User: The target is RSAM/selenodomain-associated transferase 2 from Marinoscillum: MSYPLESIKFRFQITAAIVLNISIIIPTLNEVANIRRLCAFLCNHQANDHFEIIVVDGGSTDGTIDSISDLRKVTILNSHIASRAVQMNLGAANASFDVLYFVHADVILPYTFYADLQQALVDYQVGSYRYRFDSTKWLLRINGYFTRFSMLWCRGGDQTLFIQRSLFDQLGGFDEYFSVMEDFDLIRRAKKLTHFYIIPKEVIVSARKYEHNHYLRVQWANMQAFRMYRNGVKPEVIRHFYKESLKLATY

The starting nanobody, numbered sequentially, is: QVQLQESGGGLVQAGESLRLSCAASGGTSSIRRMGWFRQAPGKEREFVASINPHVGTTYAMDFVKGRFTISRDNSKNTLYLQMNSLKPEDTAVYYCAAGRHGGYRLYENLAGYWGQGTQVTVSS

Computed backbone of the complex, before any changes:
Amino acid sequence: MSYPLESIKFRFQITAAIVLNISIIIPTLNEVANIRRLCAFLCNHQANDHFEIIVVDGGSTDGTIDSISDLRKVTILNSHIASRAVQMNLGAANASFDVLYFVHADVILPYTFYADLQQALVDYQVGSYRYRFDSTKWLLRINGYFTRFSMLWCRGGDQTLFIQRSLFDQLGGFDEYFSVMEDFDLIRRAKKLTHFYIIPKEVIVSARKYEHNHYLRVQWANMQAFRMYRNGVKPEVIRHFYKESLKLATY
Amino acid sequence: QVQLQESGGGLVQAGESLRLSCAASGGTSSIRRMGWFRQAPGKEREFVASINPHVGTTYAMDFVKGRFTISRDNSKNTLYLQMNSLKPEDTAVYYCAAGRHGGYRLYENLAGYWGQGTQVTVSS
């Protein structure tokens, strides 16, 4: 009829430990086509009482901020610097909760993301989703397949990143020295301390690079950027290489 | 090899201002963030403010926002902390610190270089 006191306390403690409040941080720069879709999805989500939405603009000029200015639940910050590392750090500095979730403006989240994060955070302090491109091209499905692996060369910031604030602070956050590859640097440092978890589900990410660039050129540029990163090349040199090698719409 | 030397401390009355300086020398190209900590008598050392000397981003704790301004003179490798509207609670030894990580603030566990400190005393 009634449970033993120890059993009741144990079940109550497990239930209370699963309830999480999440600070969702969205760095954005000229994403008028995407930012409203993401923010509206979050504002209308069943779990919206358990997360805050912080958009950090790097100086958009295309109506990005105007497109979300009517959303009361969205906090809008201006970094005055177009750098994902700076923008995400500013968001984290203004975040109220103990779980940080970094999401790029052009990502489509599964409706289950809150429950997925609750489950992951029982055992893990840091991790991401896999990704799938918004394209049916078979070569792009190969790229998506490898995001199930935890190796650093399989990572991309568009997979999202969840992290406990205590771990984020222990690592010092994103290193603003990295004008590109800031996510690889954080993940590399995190993997020295703990397991990086890959949620066995996918977010949908943009295939924009492959719409304007040949697949093999994109793969070559990505491989060279990663090699340059491993060799300690200055991030600004890597960013310049990337922009010279590919036609990019943003950053 | 990096050496940090503070100066500018002293005794002032409540409401007055001081400017602390921190001269950096040695292999300073490896520094990614510089800042100030303070330690009041009987208390743990606490972070005050920091600046990224390359990007220019600053961060200051709420208890000093609006009163303290951190800045840097790149030509002299000198970090400044302008302290206005000083209160007796600001009495502490102020330490200049630097680290190789360019995060959004300087964490004590990531500060690899420290000065010897300069005393600031604010009388009521």

Model: All structures and outcomes here are computed, with the predicted interface judged in place of any measurement.

User: The nanobody's V55 in CDR2 rests against target I81, and its G102 in CDR3 makes backbone hydrogen bonds to target D175 and E176. Would V55F+G102L bind better or worse?

Model: Far worse, by prediction, with no reliable binding pose. Both changes add bulk, so crowding is plausible, but neither can be singled out.

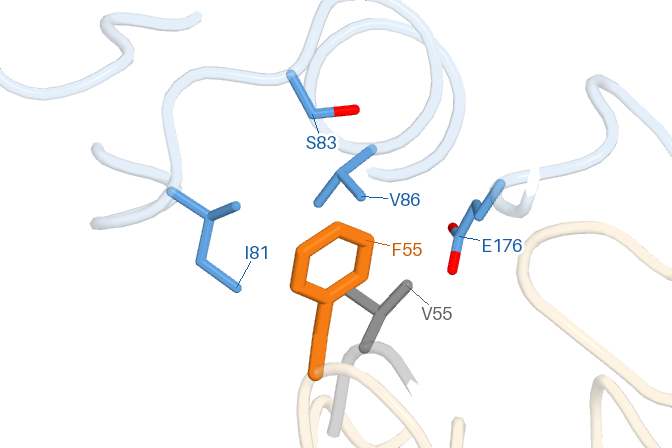
V55F near target I81, V86 and E176, with the old side chain gray, the new one orange and target residues blue. The close-ups each come from a single predicted structure, whose polar contacts are dashed; only those that persist from model to model count as bonds in the text.

User: In CDR3, Y104 lies against target N89, A93 and F168 and hydrogen-bonds to D169, while G103 and L110 only graze the target. Does G103R+Y104E+L110A weaken or strengthen binding?

Model: It greatly weakens predicted binding, leaving no credible pose. One possible cause is trading a well-packed ring for a negative charge near the target's acidic D169.

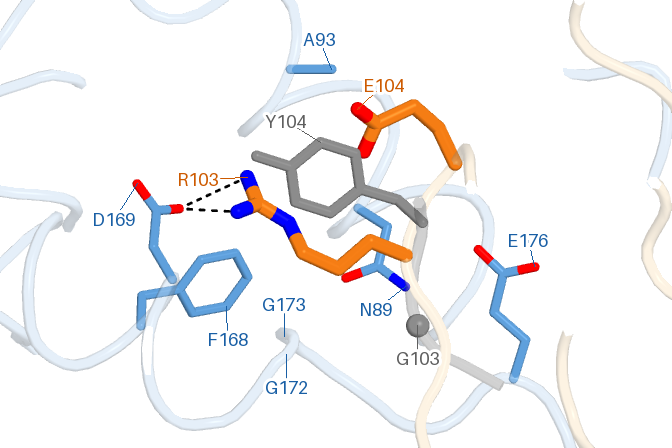
G103R and Y104E near target N89, F168, D169 and E176.

User: T57 in CDR2 touches target V86 and hydrogen-bonds to E176. Y107 in CDR3 contacts target D169 and G172, hydrogen-bonding to D169. Is binding better after T57R+Y107K?

Model: No, it is predicted to be much worse, and the nanobody finds no clear placement. Positive charges suit these acidic neighbors in principle, but the long side chains may not fit.

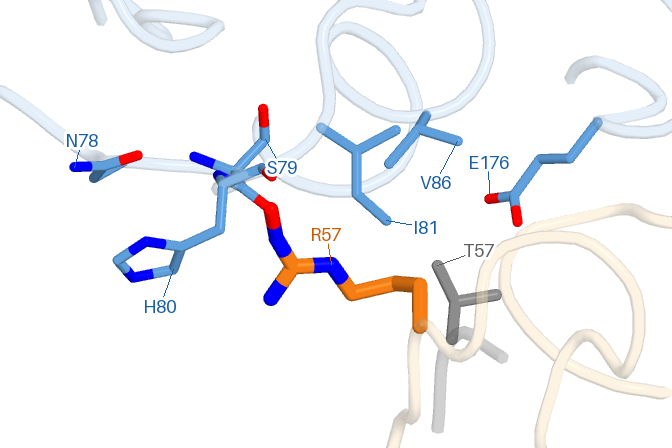
T57R near target I81, V86 and E176.

User: Should I expect G102P, at the glycine bonded to target D175 and E176, to leave binding intact or change it?

Model: Expect a large change for the worse, with no dependable pose. Proline lacks a backbone NH and restricts the loop's shape, which probably disrupts that backbone pairing.

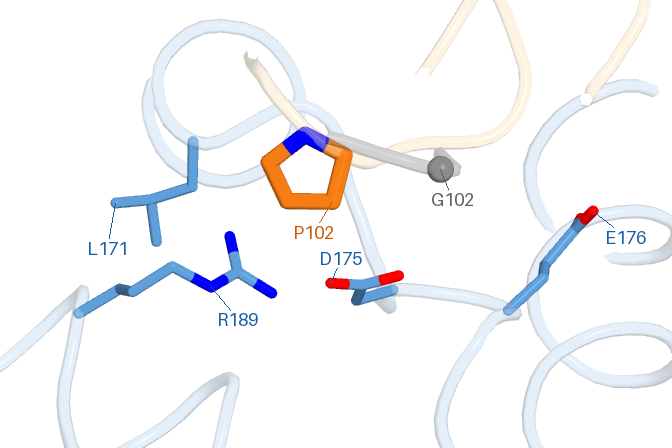
G102P near target D175, E176 and R189.

User: H101 in CDR3 hydrogen-bonds to the target backbone at L171, G172 and G173 and touches D175. Does H101E+Y104T, which also replaces the tyrosine against target F168, hold on more tightly?

Model: Seemingly not; its predicted grip loosens drastically, and no convincing pose emerges. Losing two rings while adding an acid near target D175 could explain it.

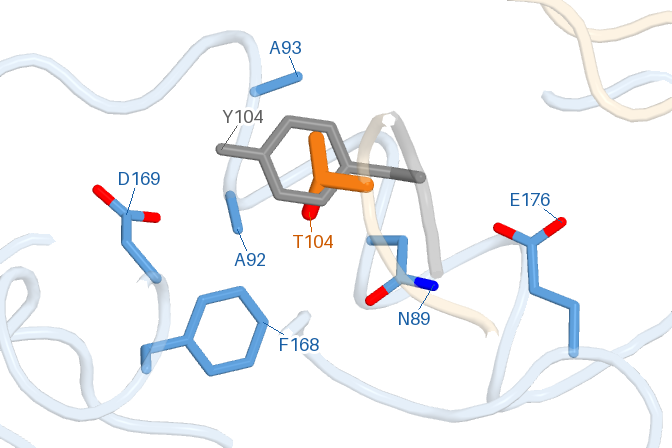
Y104T near target N89, A93, F168 and D169.

User: Does T57S+H101F+N109H cost us anything? T57 bonds to target E176, H101 bonds to the target's loop backbone, and N109 in CDR3 brushes target Q170.

Model: No, it gains predicted binding and becomes the template. S57 keeps the E176 bond. F101 gives up histidine's hydrogen bonds but lies against target G172, G173, D175 and R189. H109 contacts target Q170 and bonds to its backbone. The added packing may help, though the changes share the credit.

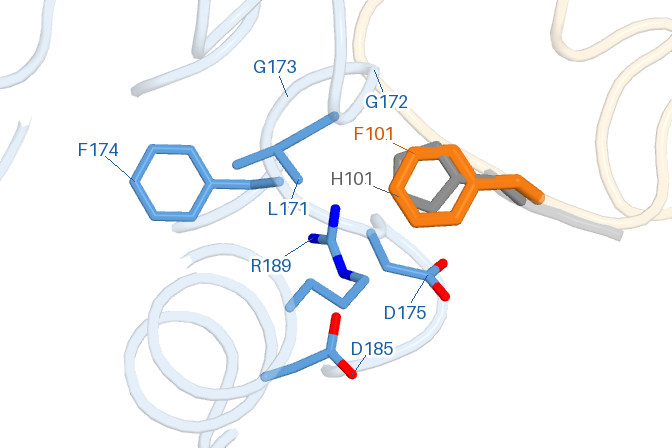
H101F near target G172, G173, D175 and R189.

User: Y59 in CDR2 leans on target A93. Would Y59Q bind better or worse than the template?

Model: Neither; the prediction is about the same, so the template stays. Q59 hardly reaches A93, and the packing of F101 and H109 thins a little. The tyrosine's contact apparently contributes little.

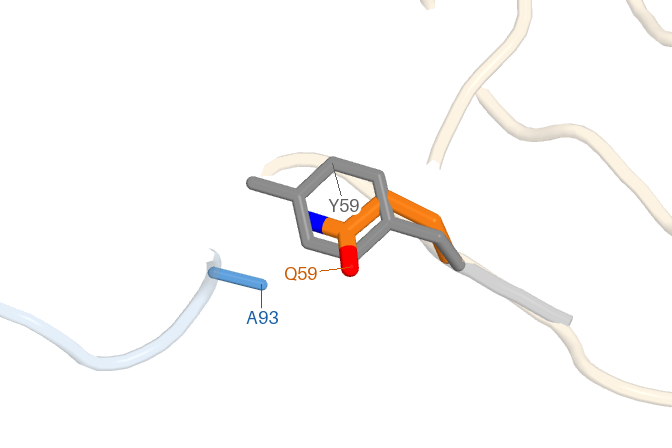
Y59Q near target A93.

User: R32 in CDR1 sits against target Y177, and Y107 against D169 and G172. Does R32M+Y107H weaken or strengthen binding?

Model: It weakens it in the model. M32 still meets Y177. H107 contacts target D169 and Q170 and bonds to the D169 backbone, but leaves G172, while H109 loses its hold on Q170. That rearrangement may be the cost, though R32M could contribute.

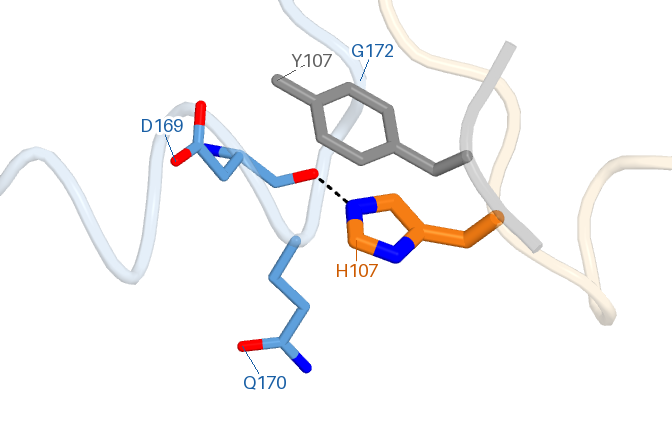
Y107H near target D169, Q170 and G172.

User: G99 and G112 in CDR3 make no lasting target contact. Is binding better after G99S+G112N?

Model: Better, yes, as predicted, and this variant is the new template. The contacts don't explain it: neither new residue steadily touches the target, and the nanobody's N52 even loses a bond to target E176. Replacing flexible glycines might steady the loop.

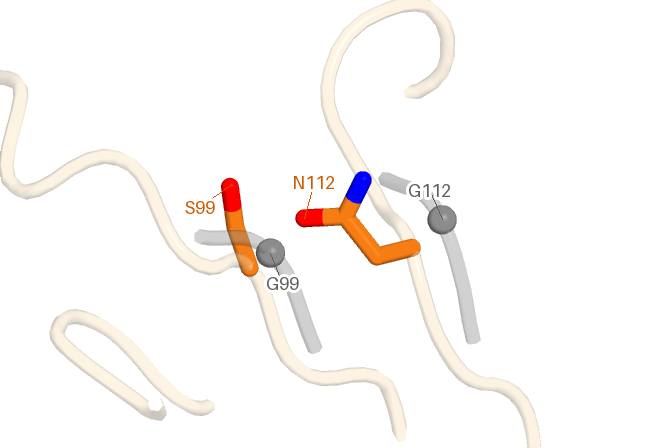
G99S and G112N, with no target residue close enough to be drawn.

User: G56 skims target I81, while S57 touches V86 and bonds to E176. Should I expect G56V+S57K to leave binding intact?

Model: Expect it to worsen. V56 makes no steady contact, while K57 forms a salt bridge with E176 and lies along I81 and V86. However, Y59 loses target A93, and Y104 loses F168 and its D169 bond. The larger residues may shift the nanobody, outweighing the salt bridge.

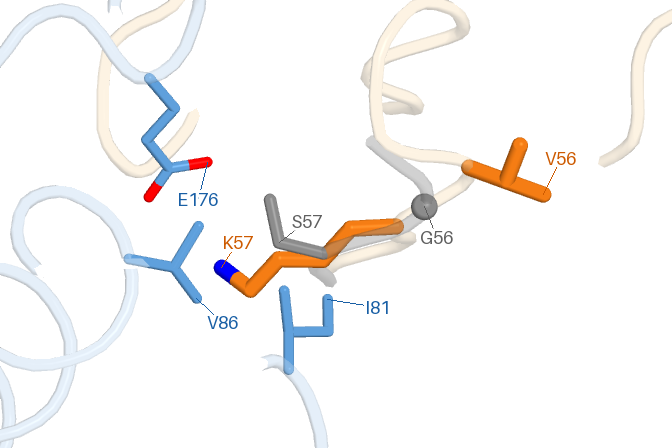
S57K and G56V near target I81, V86 and E176.

User: G102 still pairs with target D175 and E176, and Y107 covers D169 and G172. Does G102K+Y107P hold on more tightly?

Model: Seemingly not; the modelled grip is far weaker, without a trustworthy pose. Lysine may crowd the backbone pairing, and proline removes an aromatic contact and could distort CDR3.

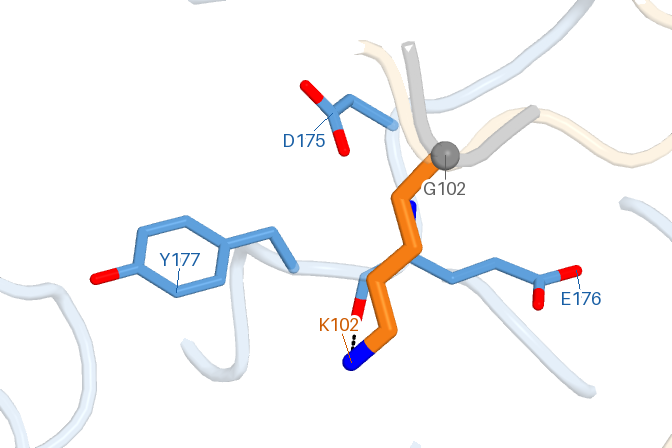
G102K near target D175, E176 and Y177.

User: F101 rests on target G172, D175 and R189. Does F101R cost us anything?

Model: Yes, predicted binding drops. R101 still touches R189 but loses the other two contacts and brings its positive charge close to the target's R188 and R189. Repulsion and lost packing are the likely reasons.

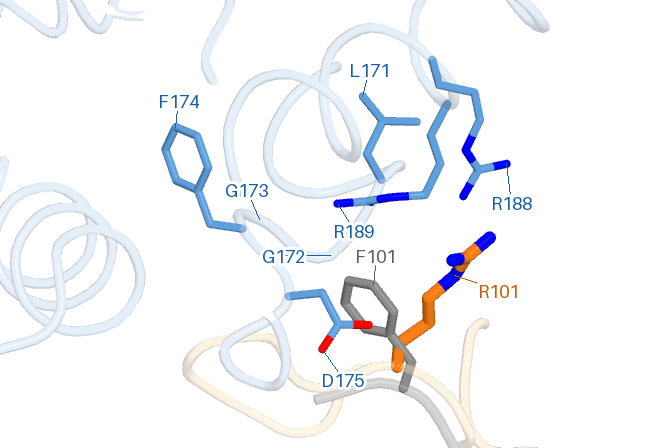
F101R near target D175, R188 and R189.

User: Y107's ring lies on target D169 and G172, with a hydrogen bond to D169. Would Y107F bind better or worse?

Model: Better, the prediction says, making it the template. F107 keeps both packing contacts without the bond. Y104 now packs against D169 too, and N52 regains target E176, although a few contacts go, including G102's bond to D175. The ring seems to matter here, while the hydroxyl is dispensable.

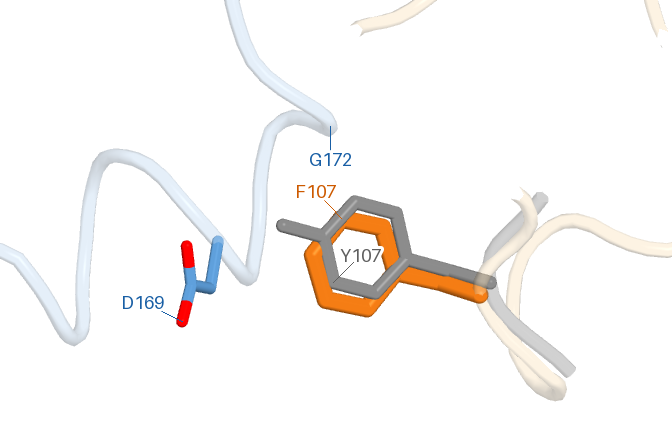
Y107F near target D169 and G172.

User: With F101 on target G172, D175 and R189, and F107 on D169 and G172, does F101R+F107W weaken or strengthen binding?

Model: It sharply weakens computed binding. R101 again sits near the like-charged R189. W107 keeps both contacts and G102 regains D175, but Y104 loses its D169 packing and a backbone bond to G172. Tryptophan's bulk may compound the repulsion, though no variant tests it alone.

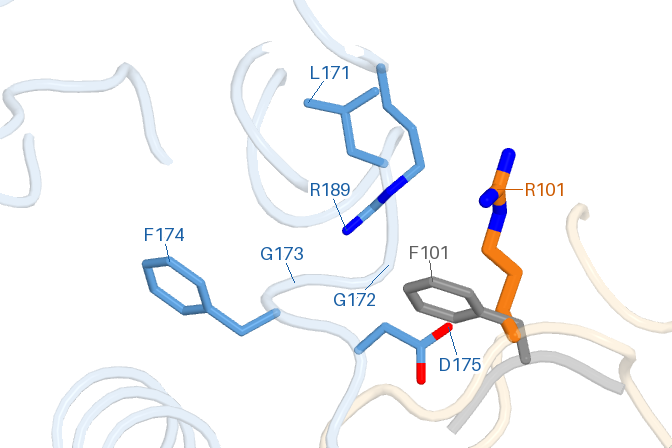
F101R near target G172, D175 and R189.

User: R33 in CDR1 forms a salt bridge with target E176, and G102 bonds to that residue's backbone. Is binding better after R33Y+G102A?

Model: No, it is predicted to be worse. A102 preserves the backbone bond, but Y33 has no stable target contact. The lost salt bridge is the likelier cause, though alanine may also carry a cost.

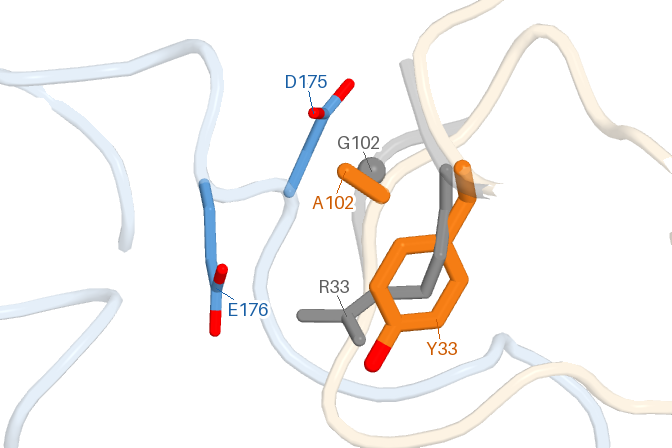
G102A and R33Y near target D175 and E176.

User: Which design comes out best, and what does this target want?

Model: The best carries T57S+G99S+H101F+Y107F+N109H+G112N and is predicted to bind far better than the start, with a confidently modelled interface: QVQLQESGGGLVQAGESLRLSCAASGGTSSIRRMGWFRQAPGKEREFVASINPHVGSTYAMDFVKGRFTISRDNSKNTLYLQMNSLKPEDTAVYYCAASRFGGYRLFEHLANYWGQGTQVTVSS

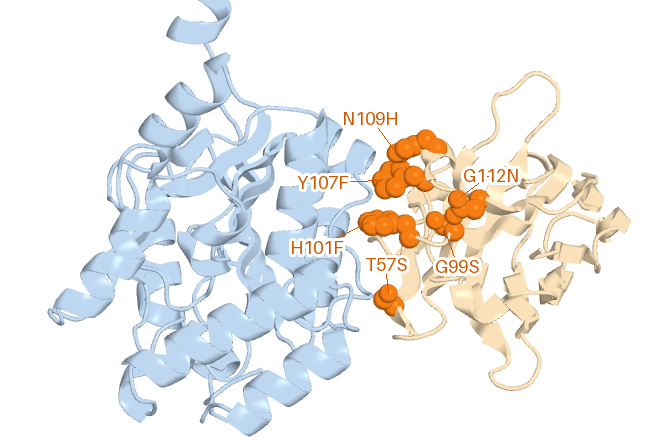
The final complex, with the target pale blue, the nanobody pale orange and changed side chains as orange spheres.

The predictions favor surrounding target E176 with a positive R33, small polar N52 and S57, and the backbone of G102. They also favor CDR3 rings against the neighboring target surface: F101 on G172, D175 and R189; Y104 on N89, A93, F168 and D169; F107 on D169 and G172; and H109 at Q170. Together, S99 and N112 appear to help indirectly, while Y59 tolerates glutamine.

The predictions disfavor proline at nanobody position 102 and arginine at 101. More tentatively, since these changes come only in combinations, avoid other replacements for G102, long positive side chains at 57, and losing R33 or the rings at 104 and 107.